A binder at this site had to solve two chemical problems at once: satisfy the exposed backbone hydrogen-bonding groups along the edge of a β-sheet, and cover the greasy side chains beside it while accommodating polar, charged loops. The target was craniofacial development protein 2-like from Diabrotica, possibly a single domain of it, and the binder was a 64-residue miniprotein. All structures and outcomes here were computed, so experiments might show different effects on binding.

Target sequence: MLCVYALQTGLGENERRAFYDQLGEVLSDIPSKEKVIIGGDFNAHVGQSKAEYEAIHGGLGFGTTNEAGDDMLEFATALDMAIVNTFFKKRETQLITYKSGQHQSQIDYFMIRKEDIRECKDCKVIVSETVSQQHKLLVLDFEVKSETKPKYRKGPQK

Starting binder: MPAYYAYQNKKGQLFFPVYDPEKKRLTIILVILTGKPIKINPEKNPEEWKKFSEELIEEVKKNQ

In silico complex, binder last:
């Protein structure tokens, strides 16, 4: 079974800890044989290089690492979840997920069980002008080896 | 290719898993908020939602 989670953090230090505790609980309830894809706004800078996180960071991120990013990287390491964006070499416009004035950052990510990263074919940001407004889209292409209908759930919301 | 269960978080960010059974490929589209929230309710406005999702998916496929 393939589980897909959409989530949002955007929280202070104490709220971030509670969020990752709840997310870890959700993941522990999912059988390890099931594939899991998590996506959303983590409001965290995991940085350009993998540093000590080489098991779950591909070394192809953007910018510098912040405190929220360290928390995300520690969580990813503890749960064996790869940060998918960081595994694909892209130009900066395809890595940046947030832009406000002069500020640009990568804060939206996909995470997947690290053993499943090989099934990710691509991960990039594109700009879309659908219907009436321009949107940035974070797009993951994943190869499915069995007939599996995607199932998605809300992540922790606090 | 049918549009599927879009999911919107509290910030209005949309999440589209799109499955192609012939290619055995799952494309997951996360709509990043850069402006106005998307206000289409798939339960209340199913035809508007269908049009939006089909156009979005087609545009993503052009970038594949």
């Amino acid at each position: 079974m393939l589980c897909v989670y959409a989530l949002q953090t955007g929280l202070g230090e104490n709220e971030r800890r509670a969020f990752y505790d709840q997310l870890g609980e959700v993941l522990s309830d999912i059988p390890s044989k099931e594939k899991v894809i998590i996506g959303g706004d983590f409001n965290a800078h995991v940085g350009q290089s993998k540093a000590e996180y080489e098991a779950i960071h591909g070394g192809l991120g953007f910018g510098t690492t912040n405190e929220a990013g360290d928390d995300m990287l520690e969580f990813a390491t503890a749960l064996d979840m790869a940060i998918v964006n960081t595994f694909f070499k892209k130009r900066e416009t395809q890595l940046i997920t947030y832009k406000s004035g002069q500020h640009q950052s990568q804060i939206d990510y996909f995470m997947i069980r690290k053993e499943d990263i090989r099934e990710c074919k691509d991960c990039k940001v594109i700009v879309s002008e659908t219907v009436s407004q321009q949107h940035k889209l974070l797009v993951l292409d994943f190869e499915v080896k069995s007939e599996t209908k995607p199932k998605y759930r809300k992540g922790p919301q606090k | 290719m049918p549009a599927y269960y879009a999911y919107q978080n509290k910030k209005g960010q949309l999440f589209f898993p799109v499955y192609d059974p012939e290619k055995k490929r799952l494309t997951i589209i996360l709509v990043i908020l850069t402006g106005k929230p998307i206000k289409i309710n798939p339960e209340k406005n199913p035809e508007e939602w269908k049009k939006f999702s089909e156009e979005l998916i087609e545009e993503v496929k052009k970038n594949q």

In the starting model, the binder's third strand paired with the target from Leu138 to Val144, and its helix lay against the target from Lys124 to Val131. Each design was compared with the parent sequence, meaning the best one so far. Substitutions were always in the binder, and residues numbered above 64 always belong to the target.

## Design 1

Ile28 to Ala with Val60 to Leu gave a large predicted loss. Ile28, on the pairing strand, had rested against the target's Ile37, Phe110 and Leu140, while helix residue Val60 had touched Ile126 and Val139. No reliable bound arrangement emerged. Alanine probably left the hydrophobic patch underfilled, though leucine may also have contributed.

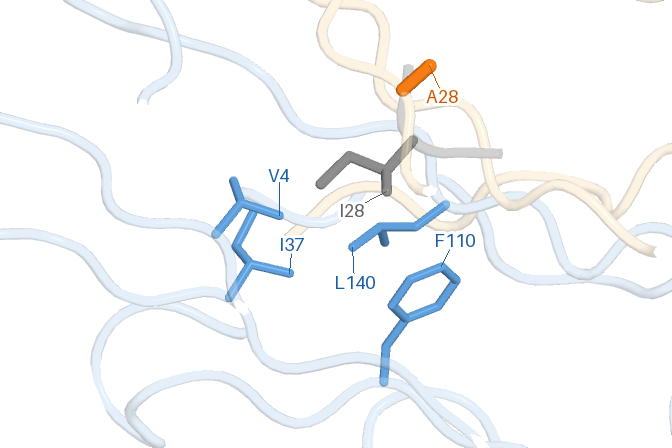
Ile28 to Ala, overlaid on the parent pose near target Ile37, Phe110 and Leu140, with the old side chain gray, the new one orange and target residues blue. The close-ups each come from a single predicted structure, whose polar contacts are dashed; the text follows the consensus of the predictions, so the two can differ.

## Design 2

Ile29 to Val, Leu30 to Ala and Thr34 to Val together produced a large predicted loss, leaving the binder's placement uncertain. Ile29 had contacted Leu137, and Leu30 had reached the target's Gly40, Phe110 and Leu138; loop residue Thr34 had only grazed the target. Trimming adjacent strand residues plausibly removed too much buried surface.

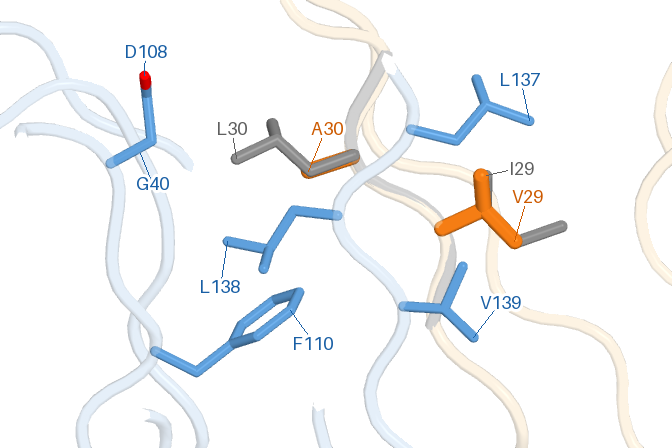
Leu30 to Ala and Ile29 to Val, with target Gly40, Phe110, Leu137 and Leu138.

## Design 3

Arg25 to Asp and Leu30 to Pro also brought a large predicted loss, with no dependable docking. Leu30 had hydrogen-bonded to Leu138 through its backbone, and proline has no amide hydrogen to donate. Arg25 had lain against Lys121 and Asp141, where aspartate might have been repelled by the latter.

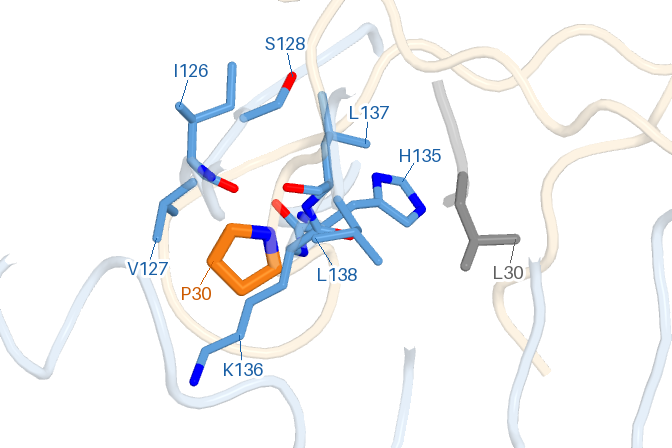
Leu30 to Pro, overlaid on the parent pose near target Lys136, Leu137 and Leu138.

## Design 4

A predicted loss followed Ala6 to Met, Lys10 to Arg and Phe52 to His. Met6 brushed Tyr152 and Arg10 made closer contact with Gln157, but His52 gave up the hold that phenylalanine had on Thr130 and Val131. The smaller, more polar ring probably suited that surface less well.

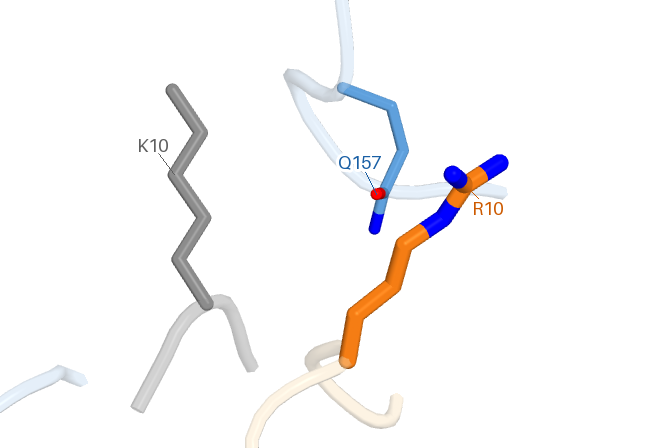
Lys10 to Arg beside target Gln157, with the old binder overlaid on the new pose.

## Design 5

Tyr5 to Ile with Lys10 to Ser left predicted binding essentially unchanged. The binder's first strand lost its packing and backbone hydrogen bond between position 5 and Tyr152, while Ser10 gained a hydrogen bond to the target's Gln8. These effects may have cancelled, or both may have been minor. The parent sequence was kept.

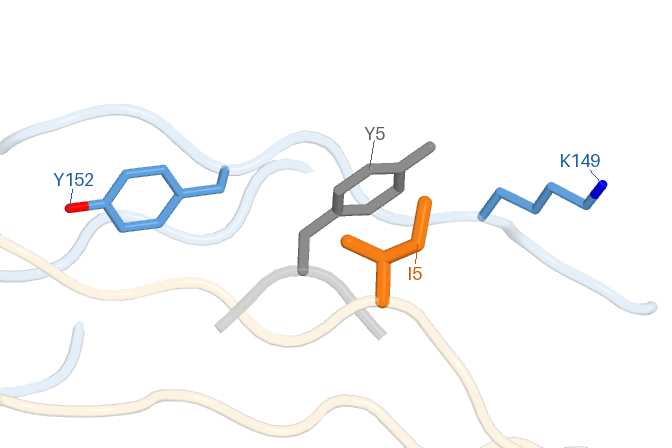
Tyr5 to Ile, with target Lys149 and Tyr152.

## Design 6

Combining Phe15 to Arg, Leu26 to Pro and Ile28 to Ala caused a large predicted loss, and the complex could not be modelled with confidence. Phe15, on the second strand, had covered the target's Val4, Tyr5, Ala6, Gly39 and Phe110, an awkward place for a charge. Proline threatened the backbone pairing of Leu26 with Phe142, and alanine again shortened position 28. Any of these could have been responsible.

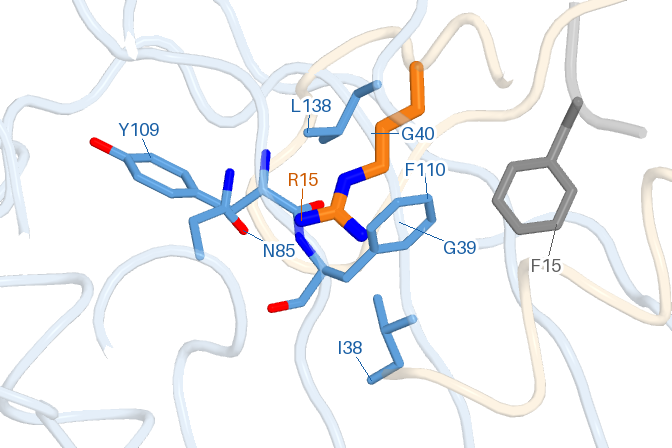
Phe15 to Arg, overlaid on the parent pose near target Gly39, Gly40 and Phe110.

## Design 7

Lys10 to Glu and Gly35 to Ala, both in loops, gave a predicted gain. Lys10 had only skimmed Gln157, whereas Glu10 formed a salt bridge with Lys154. Ala35 made a backbone hydrogen bond to Gln133, where glycine had no steady contact. An acid plausibly suited the target's basic tail, but neither substitution was tested alone. Both entered the parent sequence.

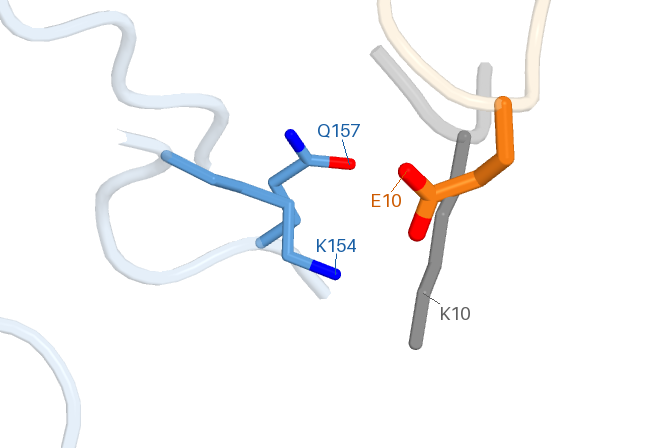
Lys10 to Glu with target Lys154 and Gln157, the old binder overlaid on the new pose.

## Design 8

Asn9 to Tyr, Leu30 to Val and Leu33 to Met led to a predicted loss. Val30 kept the backbone pairing and Phe110, but no longer reached the target's Tyr5, Gly39, Gly40 or Leu138, suggesting that it was too short. Tyr9 found no steady partner, Met33 touched Gln133 as leucine had, and the Glu10 salt bridge disappeared.

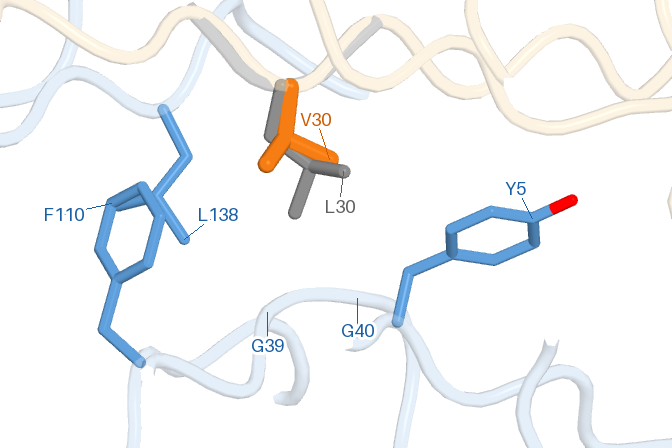
Leu30 to Val, with target Tyr5, Gly39, Gly40, Phe110 and Leu138.

## Design 9

With Leu26 to Pro, Ile32 to Arg and Val60 to Ile, the predicted loss was large and no trustworthy pose remained. Proline again probably disrupted pairing with Phe142. Ile32, just past the strand, had nestled against the target's Gly40, Asp41, Asp108 and His135, where arginine may have been too long despite the nearby acids. The helix substitution was chemically milder.

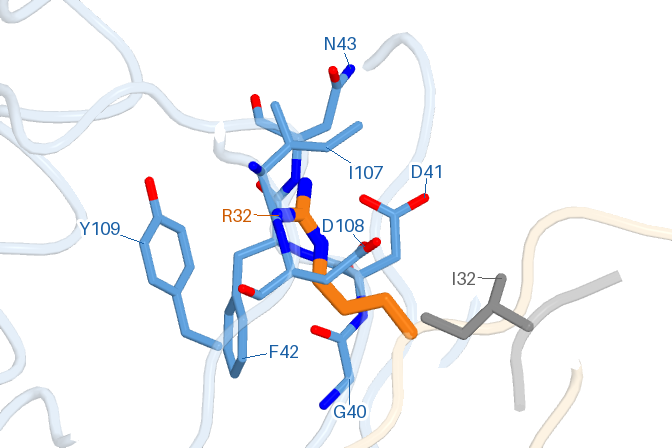
Ile32 to Arg, overlaid on the parent pose near target Gly40, Asp41 and Asp108.

## Design 10

Lys24 to Arg, Leu30 to Phe and Asn63 to Asp resulted in a large predicted loss. Arg24 kept the backbone bond to Val144, and Asp63 formed a salt bridge with Lys124. However, Phe30 lost Phe110 and reached Asp108, the binder shifted, and the Glu10 salt bridge broke. The rigid ring may have fitted poorly where leucine had sat.

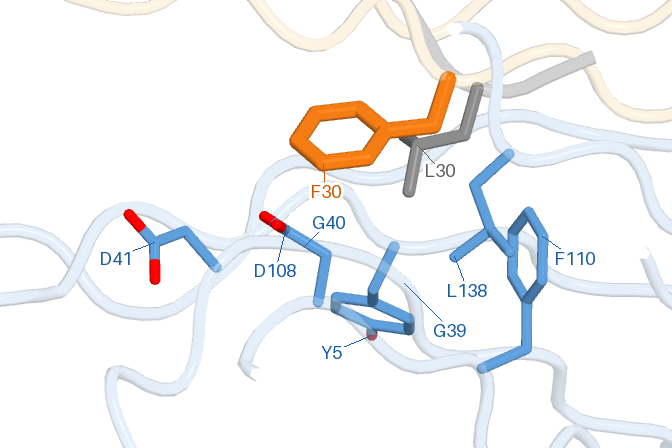
Leu30 to Phe, with target Gly40, Asp108, Phe110 and Leu138.

## Design 11

Asn9 to Met with Phe52 to Trp yielded a predicted loss. Tryptophan covered Thr130 and Val131 just as phenylalanine had, so its bulk brought no new partner. Met9 lacked even the faint contacts of asparagine, and Ile32 left the target's Gly40. These small differences did not clearly explain the result.

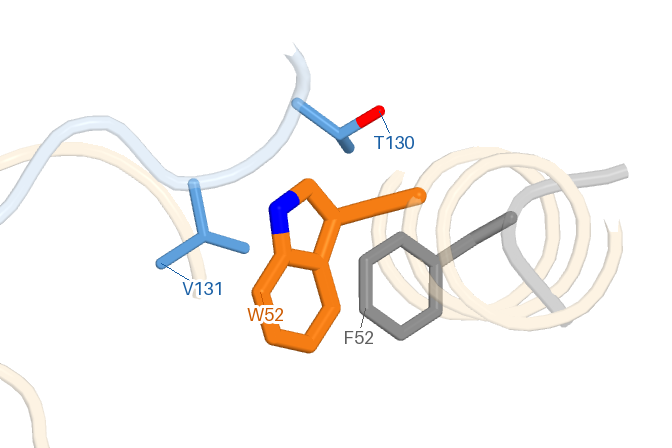
Phe52 to Trp, with target Thr130 and Val131.

## Design 12

Tyr19 to Phe and Thr34 to Asn came out as a predicted loss. On the second strand, Phe19 still lay against Val144, Ser146 and Glu147, but without a hydroxyl it lost the hydrogen bond to the Glu147 backbone. Asn34 bonded to His135 but gave up threonine's packing there and its bonds to Gln133 and Gln134. Either set of polar contacts could have mattered.

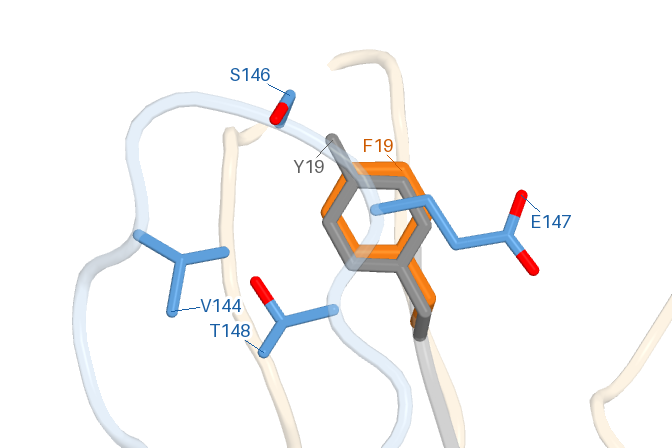
Tyr19 to Phe, with target Val144, Ser146 and Glu147.

## Design 13

A large predicted loss accompanied Leu26 to Ala and Val31 to Ser, with no convincing bound model. Leu26 had touched the target's Met1, and Val31 had covered Val131 and Leu137. Both replacements could still form backbone hydrogen bonds, which suggested that the strand needed hydrophobic side chains as well.

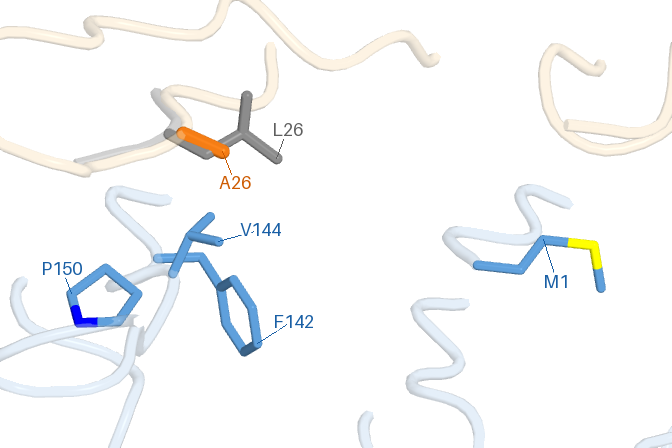
Leu26 to Ala, with target Met1, Phe142 and Val144.

## Design 14

Tyr7 to His, Tyr19 to Gln and Lys24 to Trp incurred a large predicted loss and left the pose unresolved. Tyr7 had touched Tyr152 and bonded to the Pro150 backbone, while Tyr19 had held the stretch from Val144 to Glu147. Removing both tyrosines probably loosened that grip, although tryptophan at the end of the pairing strand could also have interfered.

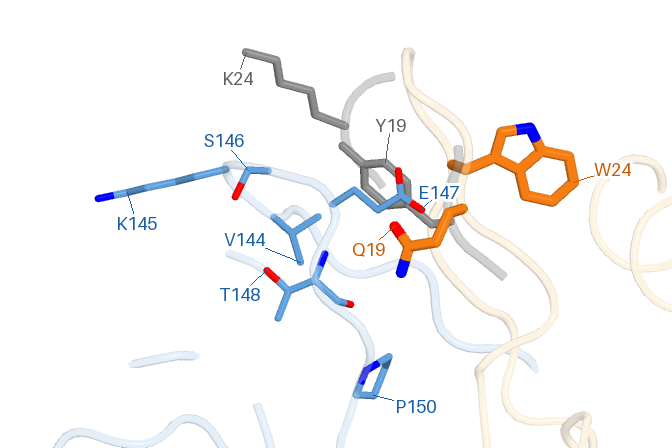
Tyr19 to Gln and Lys24 to Trp, overlaid on the parent pose near target Val144, Lys145, Ser146 and Glu147.

## Design 15

Lys24 to Met, Leu56 to Ile and Gln64 to Glu gave a predicted loss. Met24 added packing from Val144 to Ser146, and Ile56 touched Val131 as well as Leu137. But Glu64 lost glutamine's hydrogen bond to Asp141, perhaps through charge repulsion, and the Glu10 salt bridge vanished. The added packing apparently did not compensate.

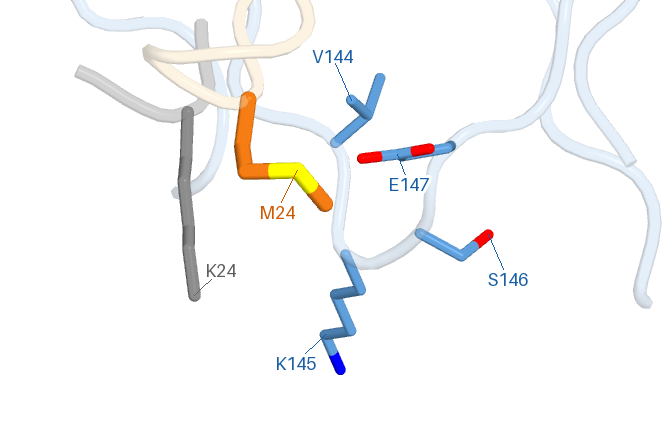
Lys24 to Met, with target Val144, Lys145 and Ser146.

## Design 16

Ala3 to Ser, Pro17 to Val and Leu30 to Ile produced a predicted gain. Ser3 still only grazed Glu147, and Val17 touched Pro150 as proline had. Ile30 had fewer partners than leucine but retained the target's Gly39 and Phe110 and the Leu138 pairing, while Ile32 gained a backbone bond to Lys136 and contact with Thr97. Valine and isoleucine favor β-strands, so better strand geometry was a possible cause. All three substitutions joined the parent sequence.

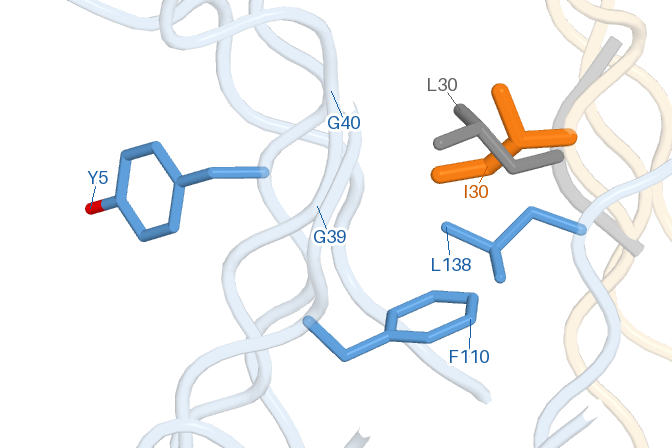
Leu30 to Ile, with target Gly39, Phe110 and Leu138.

## Design 17

Val17 to Pro, Thr34 to Asp and Asn63 to Leu caused a large predicted loss. Pro17 touched Tyr152 instead of Pro150, and Asp34 lost His135. Leu63 stayed against Ile126 but lacked the backbone hydrogen bond to Lys124, and the Glu10 salt bridge also went. Earlier parents had tolerated proline here, so the missing polar contacts probably contributed.

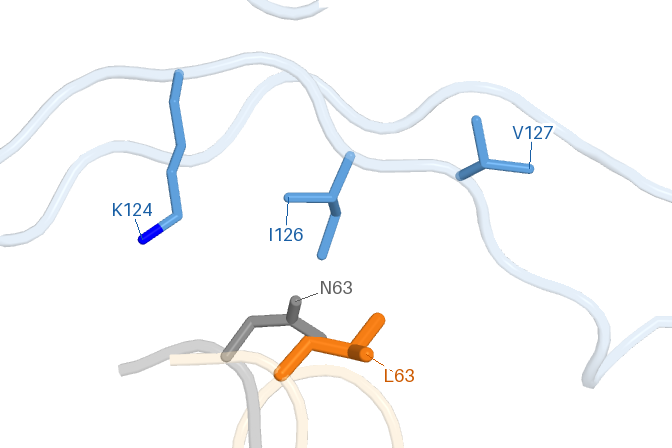
Asn63 to Leu, with target Lys124 and Ile126.

## Design 18

For Ile32 to Leu, Phe52 to Met and Glu55 to Asp, the outcome was a predicted loss. Leu32 kept its neighbors and added Val125 and Leu137, but Met52 lost Val131 and, like Asp55, merely brushed Thr130. The Glu10 salt bridge and the Tyr19 hydrogen bond were also lost. Flexible methionine may have been a poor stand-in for the ring.

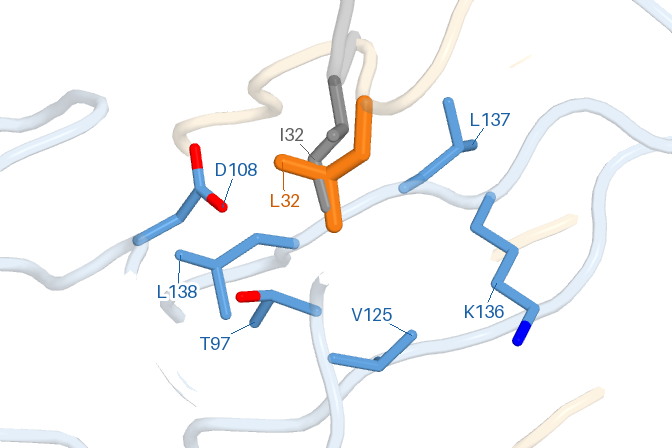
Ile32 to Leu, with target Thr97, Asp108, Lys136 and Leu138.

## Design 19

Ile28 to Val and Thr34 to Asn brought a predicted loss. One carbon shorter, Val28 retained Phe110 and the backbone pairing but lost side-chain contact with the target's Ile37 and Leu140. Asn34 lost the hydrogen bond to His135, and Ile32 no longer paired with Lys136. As with alanine, the patch at position 28 seemed underfilled.

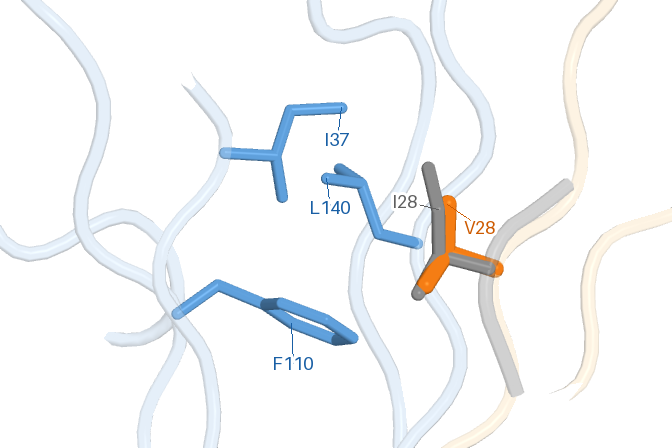
Ile28 to Val, with target Ile37, Phe110 and Leu140.

## What the predictions favored

Design 16 was the best overall, with a confidently modelled interface and a large predicted gain over the start. It carried Ala3 to Ser, Lys10 to Glu, Pro17 to Val, Leu30 to Ile and Gly35 to Ala.

Final binder: MPSYYAYQNEKGQLFFVVYDPEKKRLTIIIVILTAKPIKINPEKNPEEWKKFSEELIEEVKKNQ

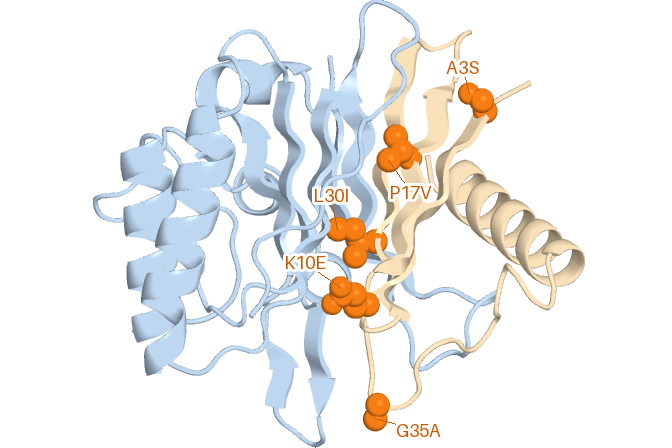
The final complex, with the target pale blue, the binder pale orange and side chains that differ from the start as orange spheres.

Because substitutions always came in groups, preferences at single positions remained inferences. The predictions favored unbroken backbone pairing from binder positions 24 to 32 along the target's Val144 to Lys136. That stretch carried medium-sized aliphatic side chains: leucine at 26, isoleucine at 28 and isoleucine or leucine at 30, the last two against Phe110, followed by Val31 and Ile32.

Around this core, the predictions favored aromatic rings at binder positions 7, 15 and 19, and phenylalanine at 52 over Thr130 and Val131. The preferred polar contacts were Glu10 with Lys154, the Tyr19 hydroxyl with the Glu147 backbone, Thr34 with His135, Asn63 with Lys124 and Gln64 with Asp141. They argued against proline in the pairing strand, shortened side chains at 26, 28 or 30, an aromatic ring at 30, arginine at 15 or 32, and acids facing Asp141.